# Mutating a minibinder against an N-acetyltransferase domain-containing protein

The target is an N-acetyltransferase domain-containing protein: MQRQVMIKQLSSVEDNIEELTDLLVDVVNDGASIGFLPPLTKEESRAYWDGVIQEDVRCLVIIENERVAGTVQLHVCMKKNGLHRAEIAKLMIHPSARRRGYGRKLLDAAETCAREDKRTLIVLDTRDGDPSNLLYQSHGYLFAGQIPYYARSETGELDATNYYYKLLK

The starting binder: HLTAREIELLEEAIEILDNAVELYEDYDYFVKMNSNPNSPRYKKFIKRFYRDRKSIIERAKDLIEKIKAL

Co-folded model of the target and the binder:
Amino acid sequence: MQRQVMIKQLSSVEDNIEELTDLLVDVVNDGASIGFLPPLTKEESRAYWDGVIQEDVRCLVIIENERVAGTVQLHVCMKKNGLHRAEIAKLMIHPSARRRGYGRKLLDAAETCAREDKRTLIVLDTRDGDPSNLLYQSHGYLFAGQIPYYARSETGELDATNYYYKLLK
Amino acid sequence: HLTAREIELLEEAIEILDNAVELYEDYDYFVKMNSNPNSPRYKKFIKRFYRDRKSIIERAKDLIEKIKAL
């Protein structure tokens, strides 16, 4: 039957907590560099999601056929001289839901959310070598620089991160 | 003028083509940027690539049959 896809902003994780818990565990165990190391337990994942909704966080989920297929967070800057800035973080697509354009859809939604919150500068970073670099580049993000030895990998080595930015009009 | 069914099939075709292009562009980028084919990260990427390629091929074959049935 036809796929039904929607994106929504969460005011609470309560209704989606089990699927979000599984999403993070599955993505981290698949090797994503999003601030966690495998193995990640369901208890650790749930604890993360229980604390994610805060004043400066806009959490967006993409839902396919009533199941969470991916998520992204927009972290808005609360500093008086940075009220125009936001950060995209924790973009993840469930491994079973890849290759359906959901990453681009979540980026579009995050950028819309940023515009509604009057943010004109988005920043982000991603692990050097990952296809996500191509995703951000193709979505109009400009390379700002690389920081070597930035994040520990699942094999214990230190990976570089690439920083990107985009000016919204 | 296209029927609703024809529009649905065209949208599915565009999705499959977009996914195939994305898959091979990601492959080209990954193998360019990652020089050790024996690393666990590289092996995991290649396993995922073949899984995704198989899925795209199956979807394309199914769509071809739907179009032939019009």

All structures and binding outcomes here are computer predictions, not measurements.

## Round 1: Asp52Glu/Ile56Leu

Asp52Glu/Ile56Leu is predicted to stabilize the complex, so this variant becomes the template, the best design so far and the basis for further mutations. Both positions are in the binder's helix 2. Asp52 pairs only with target Arg99, whereas the longer Glu52 lies against target Arg98 and Arg99 and forms salt bridges to both. Leu56 also meets Arg99, where Ile56 has no lasting contact. Arginine offers a charged tip and a greasy stem, so either mutation could be helping.

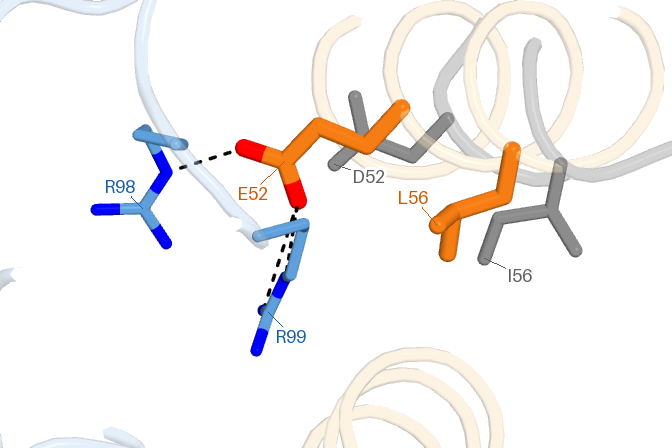
Asp52Glu/Ile56Leu beside target Arg98 and Arg99, with old side chains gray, new ones orange and target residues blue. Each close-up shows one of several predicted models, with close polar atoms joined by dashes; a bond that most other predictions lack is treated as absent in the text.

## Round 2: Val31Lys

The Val31Lys variant is predicted to engage the target more strongly than the template does, and replaces it. Neither side chain at this helix 1 position stays in touch with the target, so the contacts don't explain the gain.

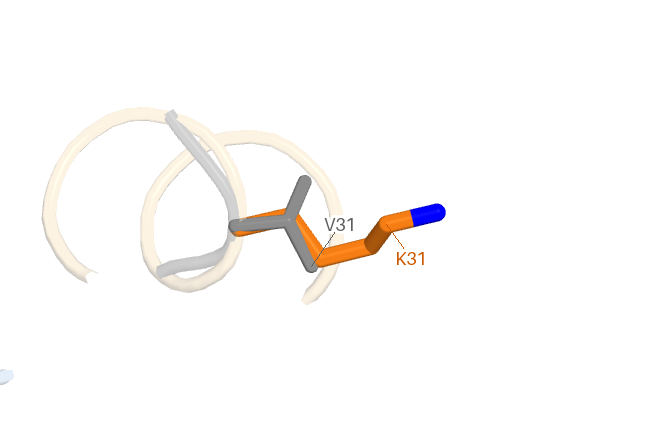
Val31Lys, with no target residue near enough to draw.

## Round 3: Met33Thr/Arg59Asp

Against the template, Met33Thr/Arg59Asp loses on predicted affinity and is dropped. In helix 1, Thr33 trades methionine's packing against target Gly129 for a hydrogen bond to its backbone. In helix 2, Asp59 turns a like-charge approach to target Arg3 into a salt bridge, but gives up Arg59's hydrogen bond to the target's Arg99 backbone. Binder Glu15 also loses its bridge to Arg3, so the new pair may merely displace an existing one.

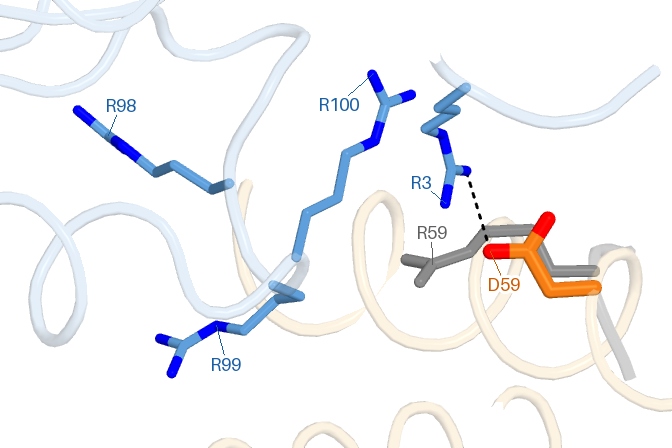
Arg59Asp with target Arg3, Arg98, Arg99 and Arg100.

## Round 4: Arg5Tyr

Arg5Tyr leaves the modelled complex about as stable as before, and the template stays. This position, early in helix 1, makes no sustained contact with the target as either residue.

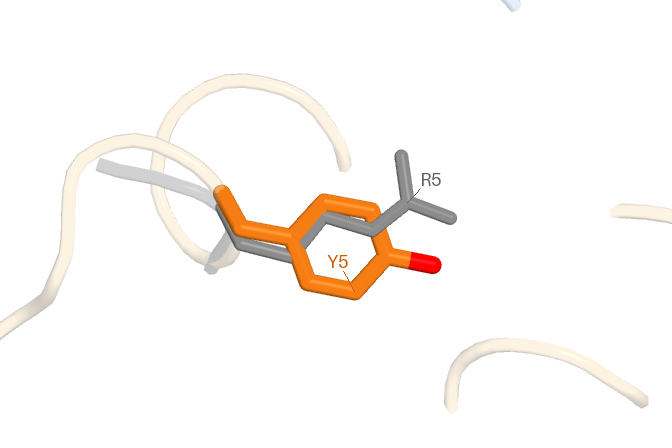
Arg5Tyr, with no target residue in drawing range.

## Round 5: Glu15Leu/Leu23Arg

The Glu15Leu/Leu23Arg variant is predicted to bind far less strongly than the template and is discarded. It cannot be placed reliably on the target, so we can only reason from the old helix 1 contacts. Leucine cannot keep Glu15's salt bridge to target Arg3, and arginine puts a positive charge where Leu23 rests against target Arg99. Either could be costly.

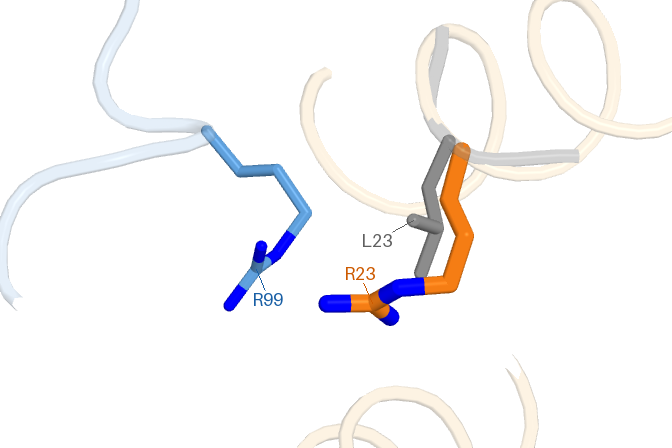
Leu23Arg next to target Arg99.

## Round 6: Leu23Phe/Glu52Met

Leu23Phe/Glu52Met loses heavily to the template on computed affinity and is rejected. Its binding geometry is uncertain. Methionine lacks the charge that pairs Glu52 with target Arg98 and Arg99, and a rigid ring may fit poorly where Leu23 meets Arg99.

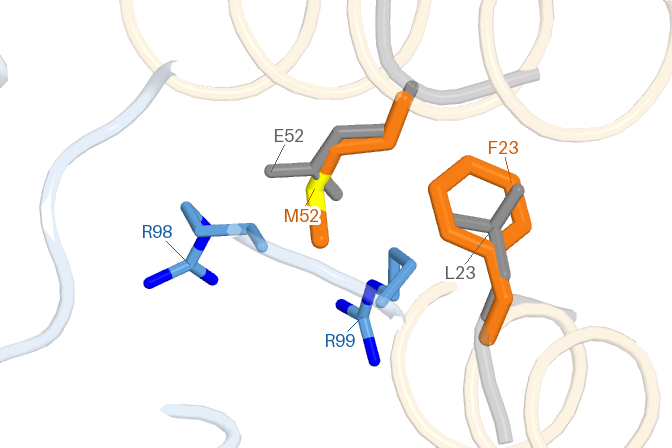
Leu23Phe/Glu52Met overlaid on the template's pose, with target Arg98 and Arg99.

## Round 7: Leu23Gln/Phe30Tyr

Leu23Gln/Phe30Tyr greatly destabilizes the predicted complex and is not kept. In helix 1, Gln23 still touches target Arg99 and Tyr30 still covers target Pro131, but both are more polar than the residues they replace, which may suit these packing sites less well. Elsewhere, binder Asn19 loses its contacts with target Arg100 and Gly101, and binder Met33 leaves target Gly129.

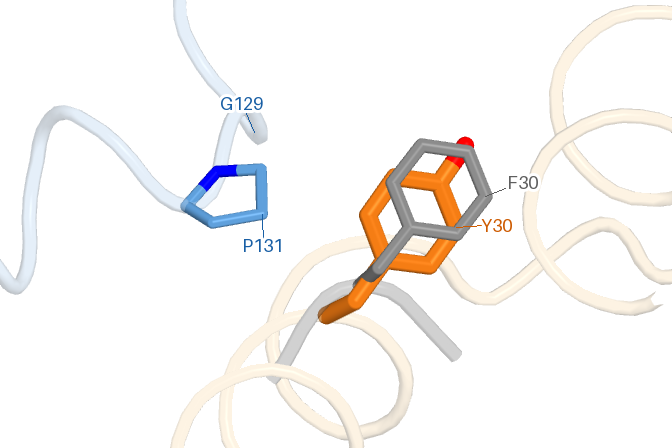
Phe30Tyr with target Gly129 and Pro131.

## Round 8: Phe45Val/Arg59Gln

The Phe45Val/Arg59Gln variant is expected to hold the target less tightly, so the template stands. In helix 2, the small Val45 no longer reaches target Pro131 as the phenyl ring does. Gln59 removes a positive charge near target Arg3 and Arg100, but only grazes Arg3 and loses the hydrogen bond to the target's Arg99 backbone. Binder Pro40 also comes off target Thr155, and new contacts elsewhere apparently don't compensate.

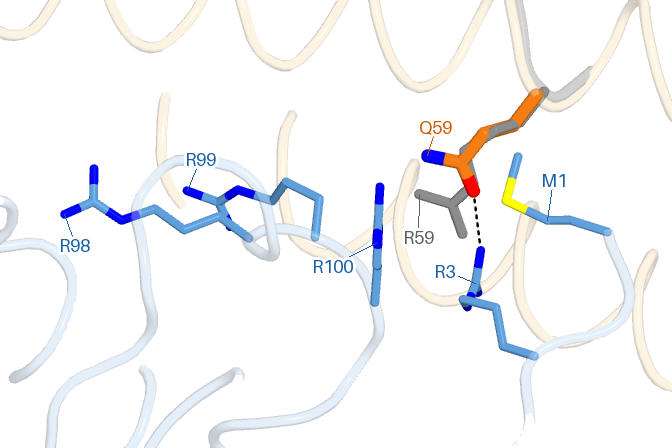
Arg59Gln with target Met1, Arg3, Arg98, Arg99 and Arg100.

## Round 9: Asn19Gln/Glu22Trp

On predicted affinity, Asn19Gln/Glu22Trp falls far behind the template and is dropped. No dependable bound arrangement emerges. In the template's helix 1, Asn19 hydrogen-bonds to the backbone of target Arg99 and Gly101, while Glu22 bridges target Arg99 and Arg104. Glutamine may overshoot those backbone groups, and tryptophan replaces a complementary charge with bulk.

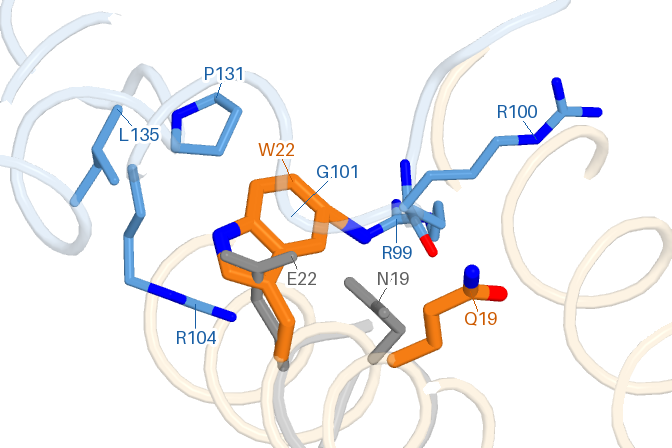
Asn19Gln/Glu22Trp among target Arg99, Arg100, Gly101, Arg104, Pro131 and Leu135.

## Round 10: Glu15Asp/Asn19Asp

Glu15Asp/Asn19Asp is computed to destabilize the complex and is set aside. Asp15 keeps the charge but loses the salt bridge to target Arg3, probably for lack of reach. Asp19 gains a bridge to target Arg104 but forfeits the hydrogen bonds to the backbone of target Arg99 and Gly101. Even beside so many arginines, geometry seems to matter along with charge.

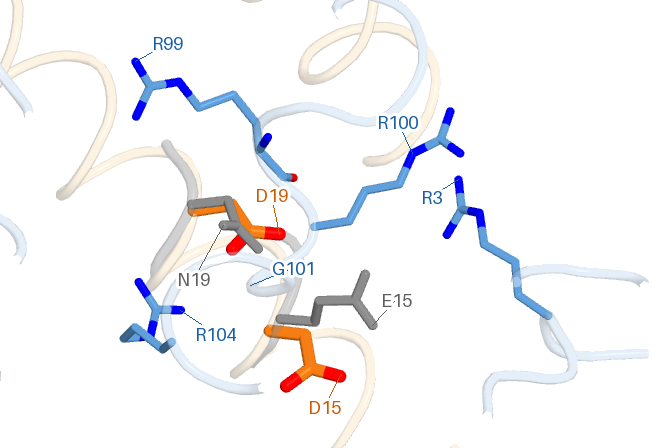
Glu15Asp/Asn19Asp with target Arg3, Arg99, Arg100, Gly101 and Arg104.

## Round 11: Glu25Asp

The Glu25Asp variant is predicted to bind about as strongly as the template, which is retained. Either acid at this helix 1 position only brushes target Leu134, so there seems little to lose by shortening it.

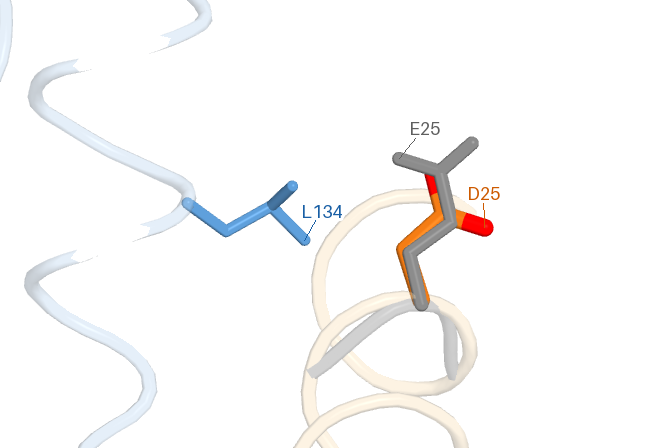
Glu25Asp near target Leu134.

## Round 12: Phe45Tyr/Ser55Asp

Phe45Tyr/Ser55Asp wins on predicted affinity and becomes the template. Tyr45 keeps an aromatic ring against target Pro131. Further along helix 2, where Ser55 has no regular partner, Asp55 brings a negative charge just within reach of target Arg100. Binder Asn19 also gains a hydrogen bond to that arginine's backbone. Electrostatic attraction is a plausible contributor, but the mutations' effects can't be separated.

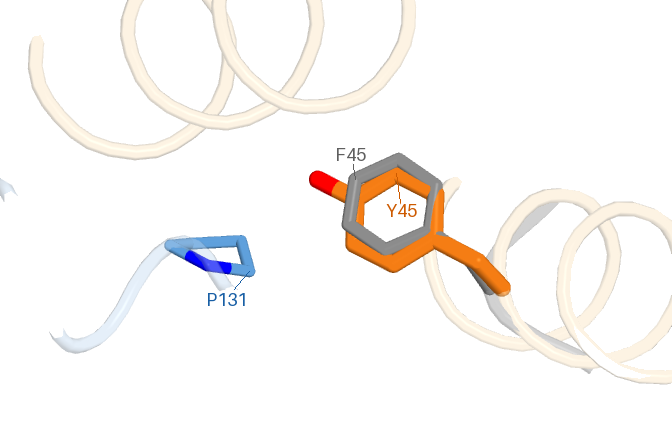
Phe45Tyr against target Pro131.

## Round 13: Pro37Lys/Ile46Met

Pro37Lys/Ile46Met sharply destabilizes the modelled complex and is rejected. Neither position contacts the target consistently, before or after. Yet binder Asn19 loses its hydrogen bonds to target Arg100 and Gly101, and binder Tyr45 leaves target Pro131. The effect is presumably indirect: Pro37 in the connecting loop or Ile46 in helix 2 may help position the helices.

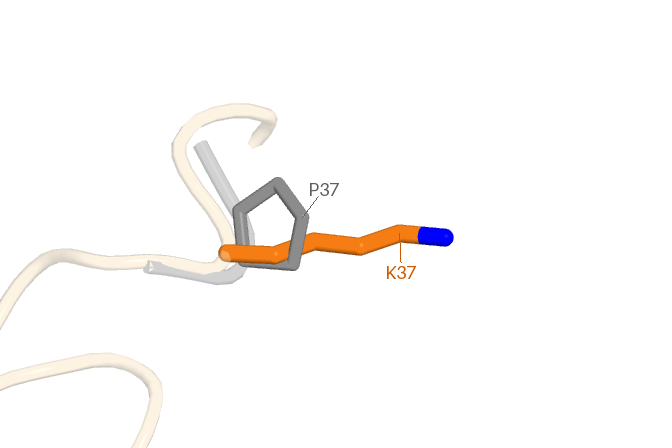
Pro37Lys, with no target residue close enough to show.

## Round 14: Met33Asp/Arg41Asn

The Met33Asp/Arg41Asn variant is predicted to engage the target far more weakly than the template and is discarded. Its placement on the target is unreliable. In the template, Met33 lies against target Gly129, while Arg41 in helix 2 pairs with target Asp159 and rests on target Arg127 despite their like charges. Asparagine cannot form that salt bridge, and Asp33 may be repelled by the target's Asp128 and Asp130.

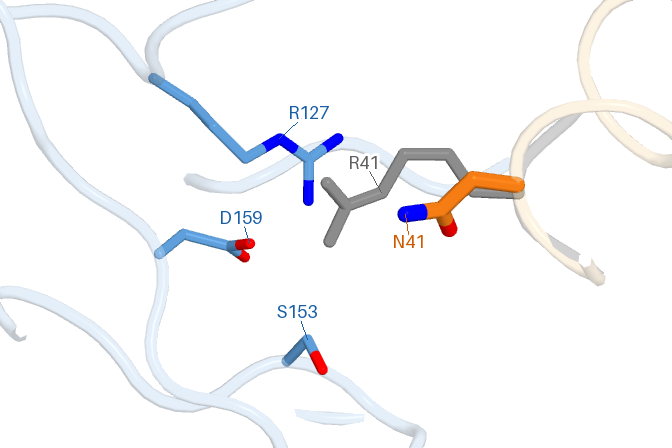
Arg41Asn overlaid on the template's pose, with target Arg127, Ser153 and Asp159.

## Round 15: Leu10Ile/Leu17Ile

Leu10Ile/Leu17Ile roughly ties with the template on computed affinity and is not adopted. Both helix 1 positions stay out of the interface. At target Arg100, binder Asp55 gains a salt bridge while binder Asn19 loses its hydrogen bond, with no evident net effect.

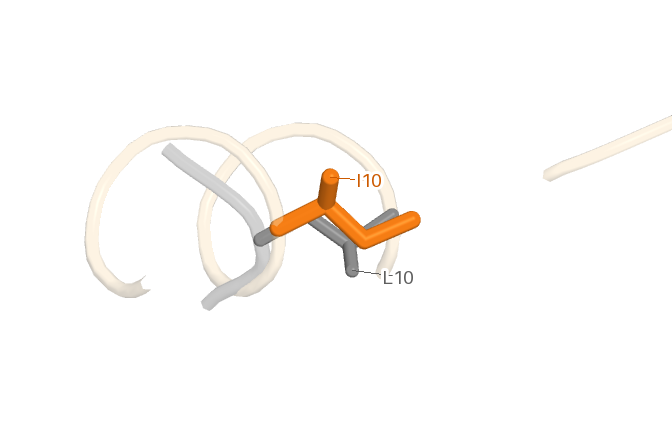
Leu10Ile, with no target residue nearby to draw.

## Round 16: Glu15Thr/Met33Phe

Glu15Thr/Met33Phe makes the predicted complex less stable, so the template stays. Phe33 packs against target Gly129 as methionine does, but the short, neutral Thr15 cannot pair with target Arg3. Binder Asn19 also loses its hydrogen bonds to target Arg100 and Gly101. The losses cluster near position 15, though the new ring may share the blame.

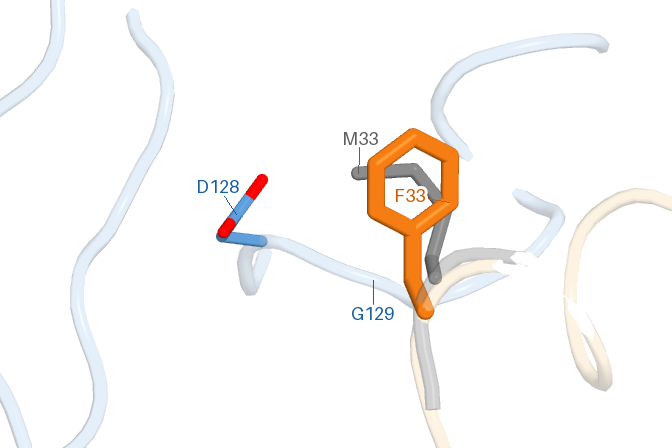
Met33Phe beside target Asp128 and Gly129.

## Round 17: Tyr27Lys/Lys44Ser

The Tyr27Lys/Lys44Ser variant is expected to bind about as well as the template and is not carried forward. Position 27 in helix 1 has no persistent target contact either way. In helix 2, Lys44 hydrogen-bonds to the target's Asn29 backbone, lies against its Asp30 and pairs with its Glu154, whereas Ser44 only skims Asp30. Binder Tyr45 also loses touch with target Pro131. New links may compensate: binder Arg48 moves off target Arg98 to bond with the Asp30 backbone, and binder Asp55 pairs with target Arg100.

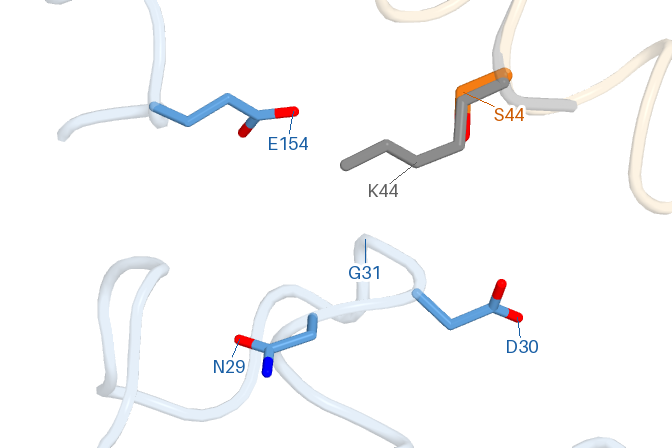
Lys44Ser with target Asn29, Asp30, Gly31 and Glu154.

## Round 18: Glu25Arg

Glu25Arg comes out about level on predicted affinity, leaving the template in place. Arg25 makes fuller contact with target Leu134 than glutamate does, and target Arg100 again exchanges its bond with binder Asn19 for a bridge to binder Asp55. Tolerating both shortening and charge reversal suggests that position 25 is peripheral.

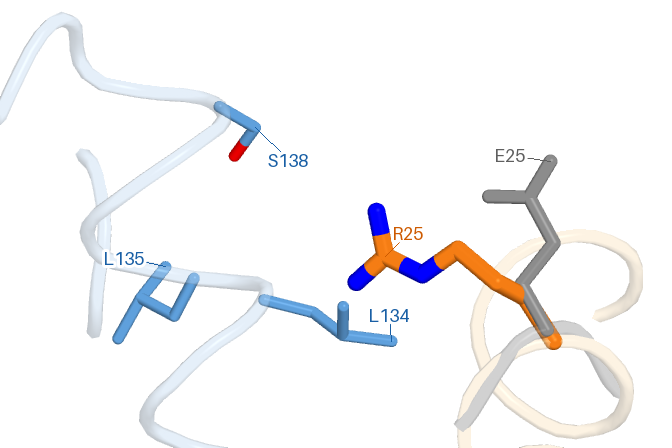
Glu25Arg with target Leu134, Leu135 and Ser138.

## Round 19: Glu15Asp/Glu22Tyr

Glu15Asp/Glu22Tyr is predicted to destabilize the complex severely and is dropped. There is no trustworthy bound structure to inspect. Asp15 probably falls short of target Arg3, as in round 10, and tyrosine cannot replace Glu22's salt bridges to target Arg99 and Arg104.

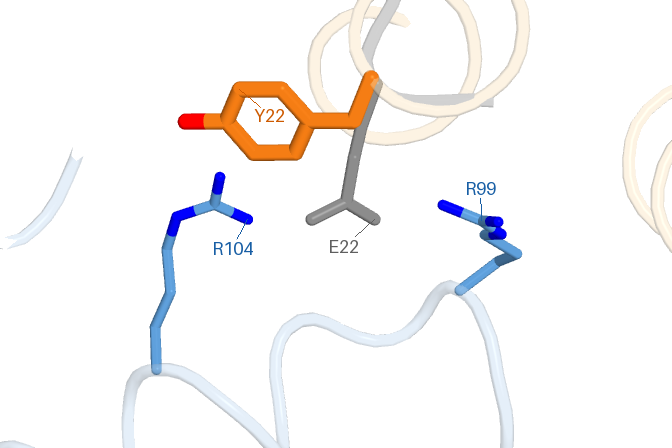
Glu22Tyr overlaid on the template's pose, with target Arg99 and Arg104.

## The final design and what the target wants

The best design is the template from round 12: HLTAREIELLEEAIEILDNAVELYEDYDYFKKMNSNPNSPRYKKYIKRFYRERKDLIERAKDLIEKIKAL

It carries Val31Lys/Phe45Tyr/Asp52Glu/Ser55Asp/Ile56Leu and is predicted to bind far better than the starting binder, with a confidently modelled interface.

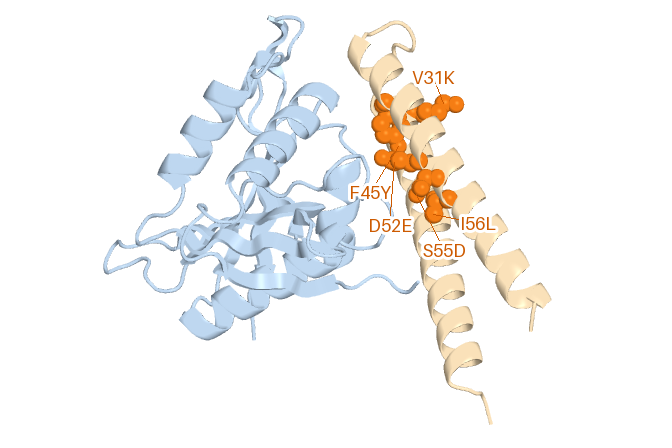
The final complex, with the target pale blue, the binder pale orange and side chains that differ from the start as orange spheres.

Most mutations come in pairs, so preferences at single positions are inferences. Around the target's Arg3, Arg98, Arg99 and Arg104, the predictions favor long acidic side chains, namely binder Glu15, Glu22 and Glu52, with binder Leu23 and Leu56 packed against Arg99. They also favor a short amide at binder position 19, whose hydrogen bond to target Gly101 disappears in several poorer variants.

Around target Gly129 and Pro131, they favor packing from binder Met33, Phe30 and an aromatic ring at 45. Binder Tyr29 covers this patch too, but is untested. Binder Arg41 and Arg59 appear worth keeping despite their positive neighbors, as do Lys31, Asp55, Pro37 and Ile46, which make little or no direct contact. Binder positions 5, 10, 17, 25, 27 and 44 tolerate the mutations tried.

The predictions argue against shortening or neutralizing the key glutamates, putting polar or bulky residues at position 23, and giving up hydrogen bonds to the target's backbone just to improve the charge match.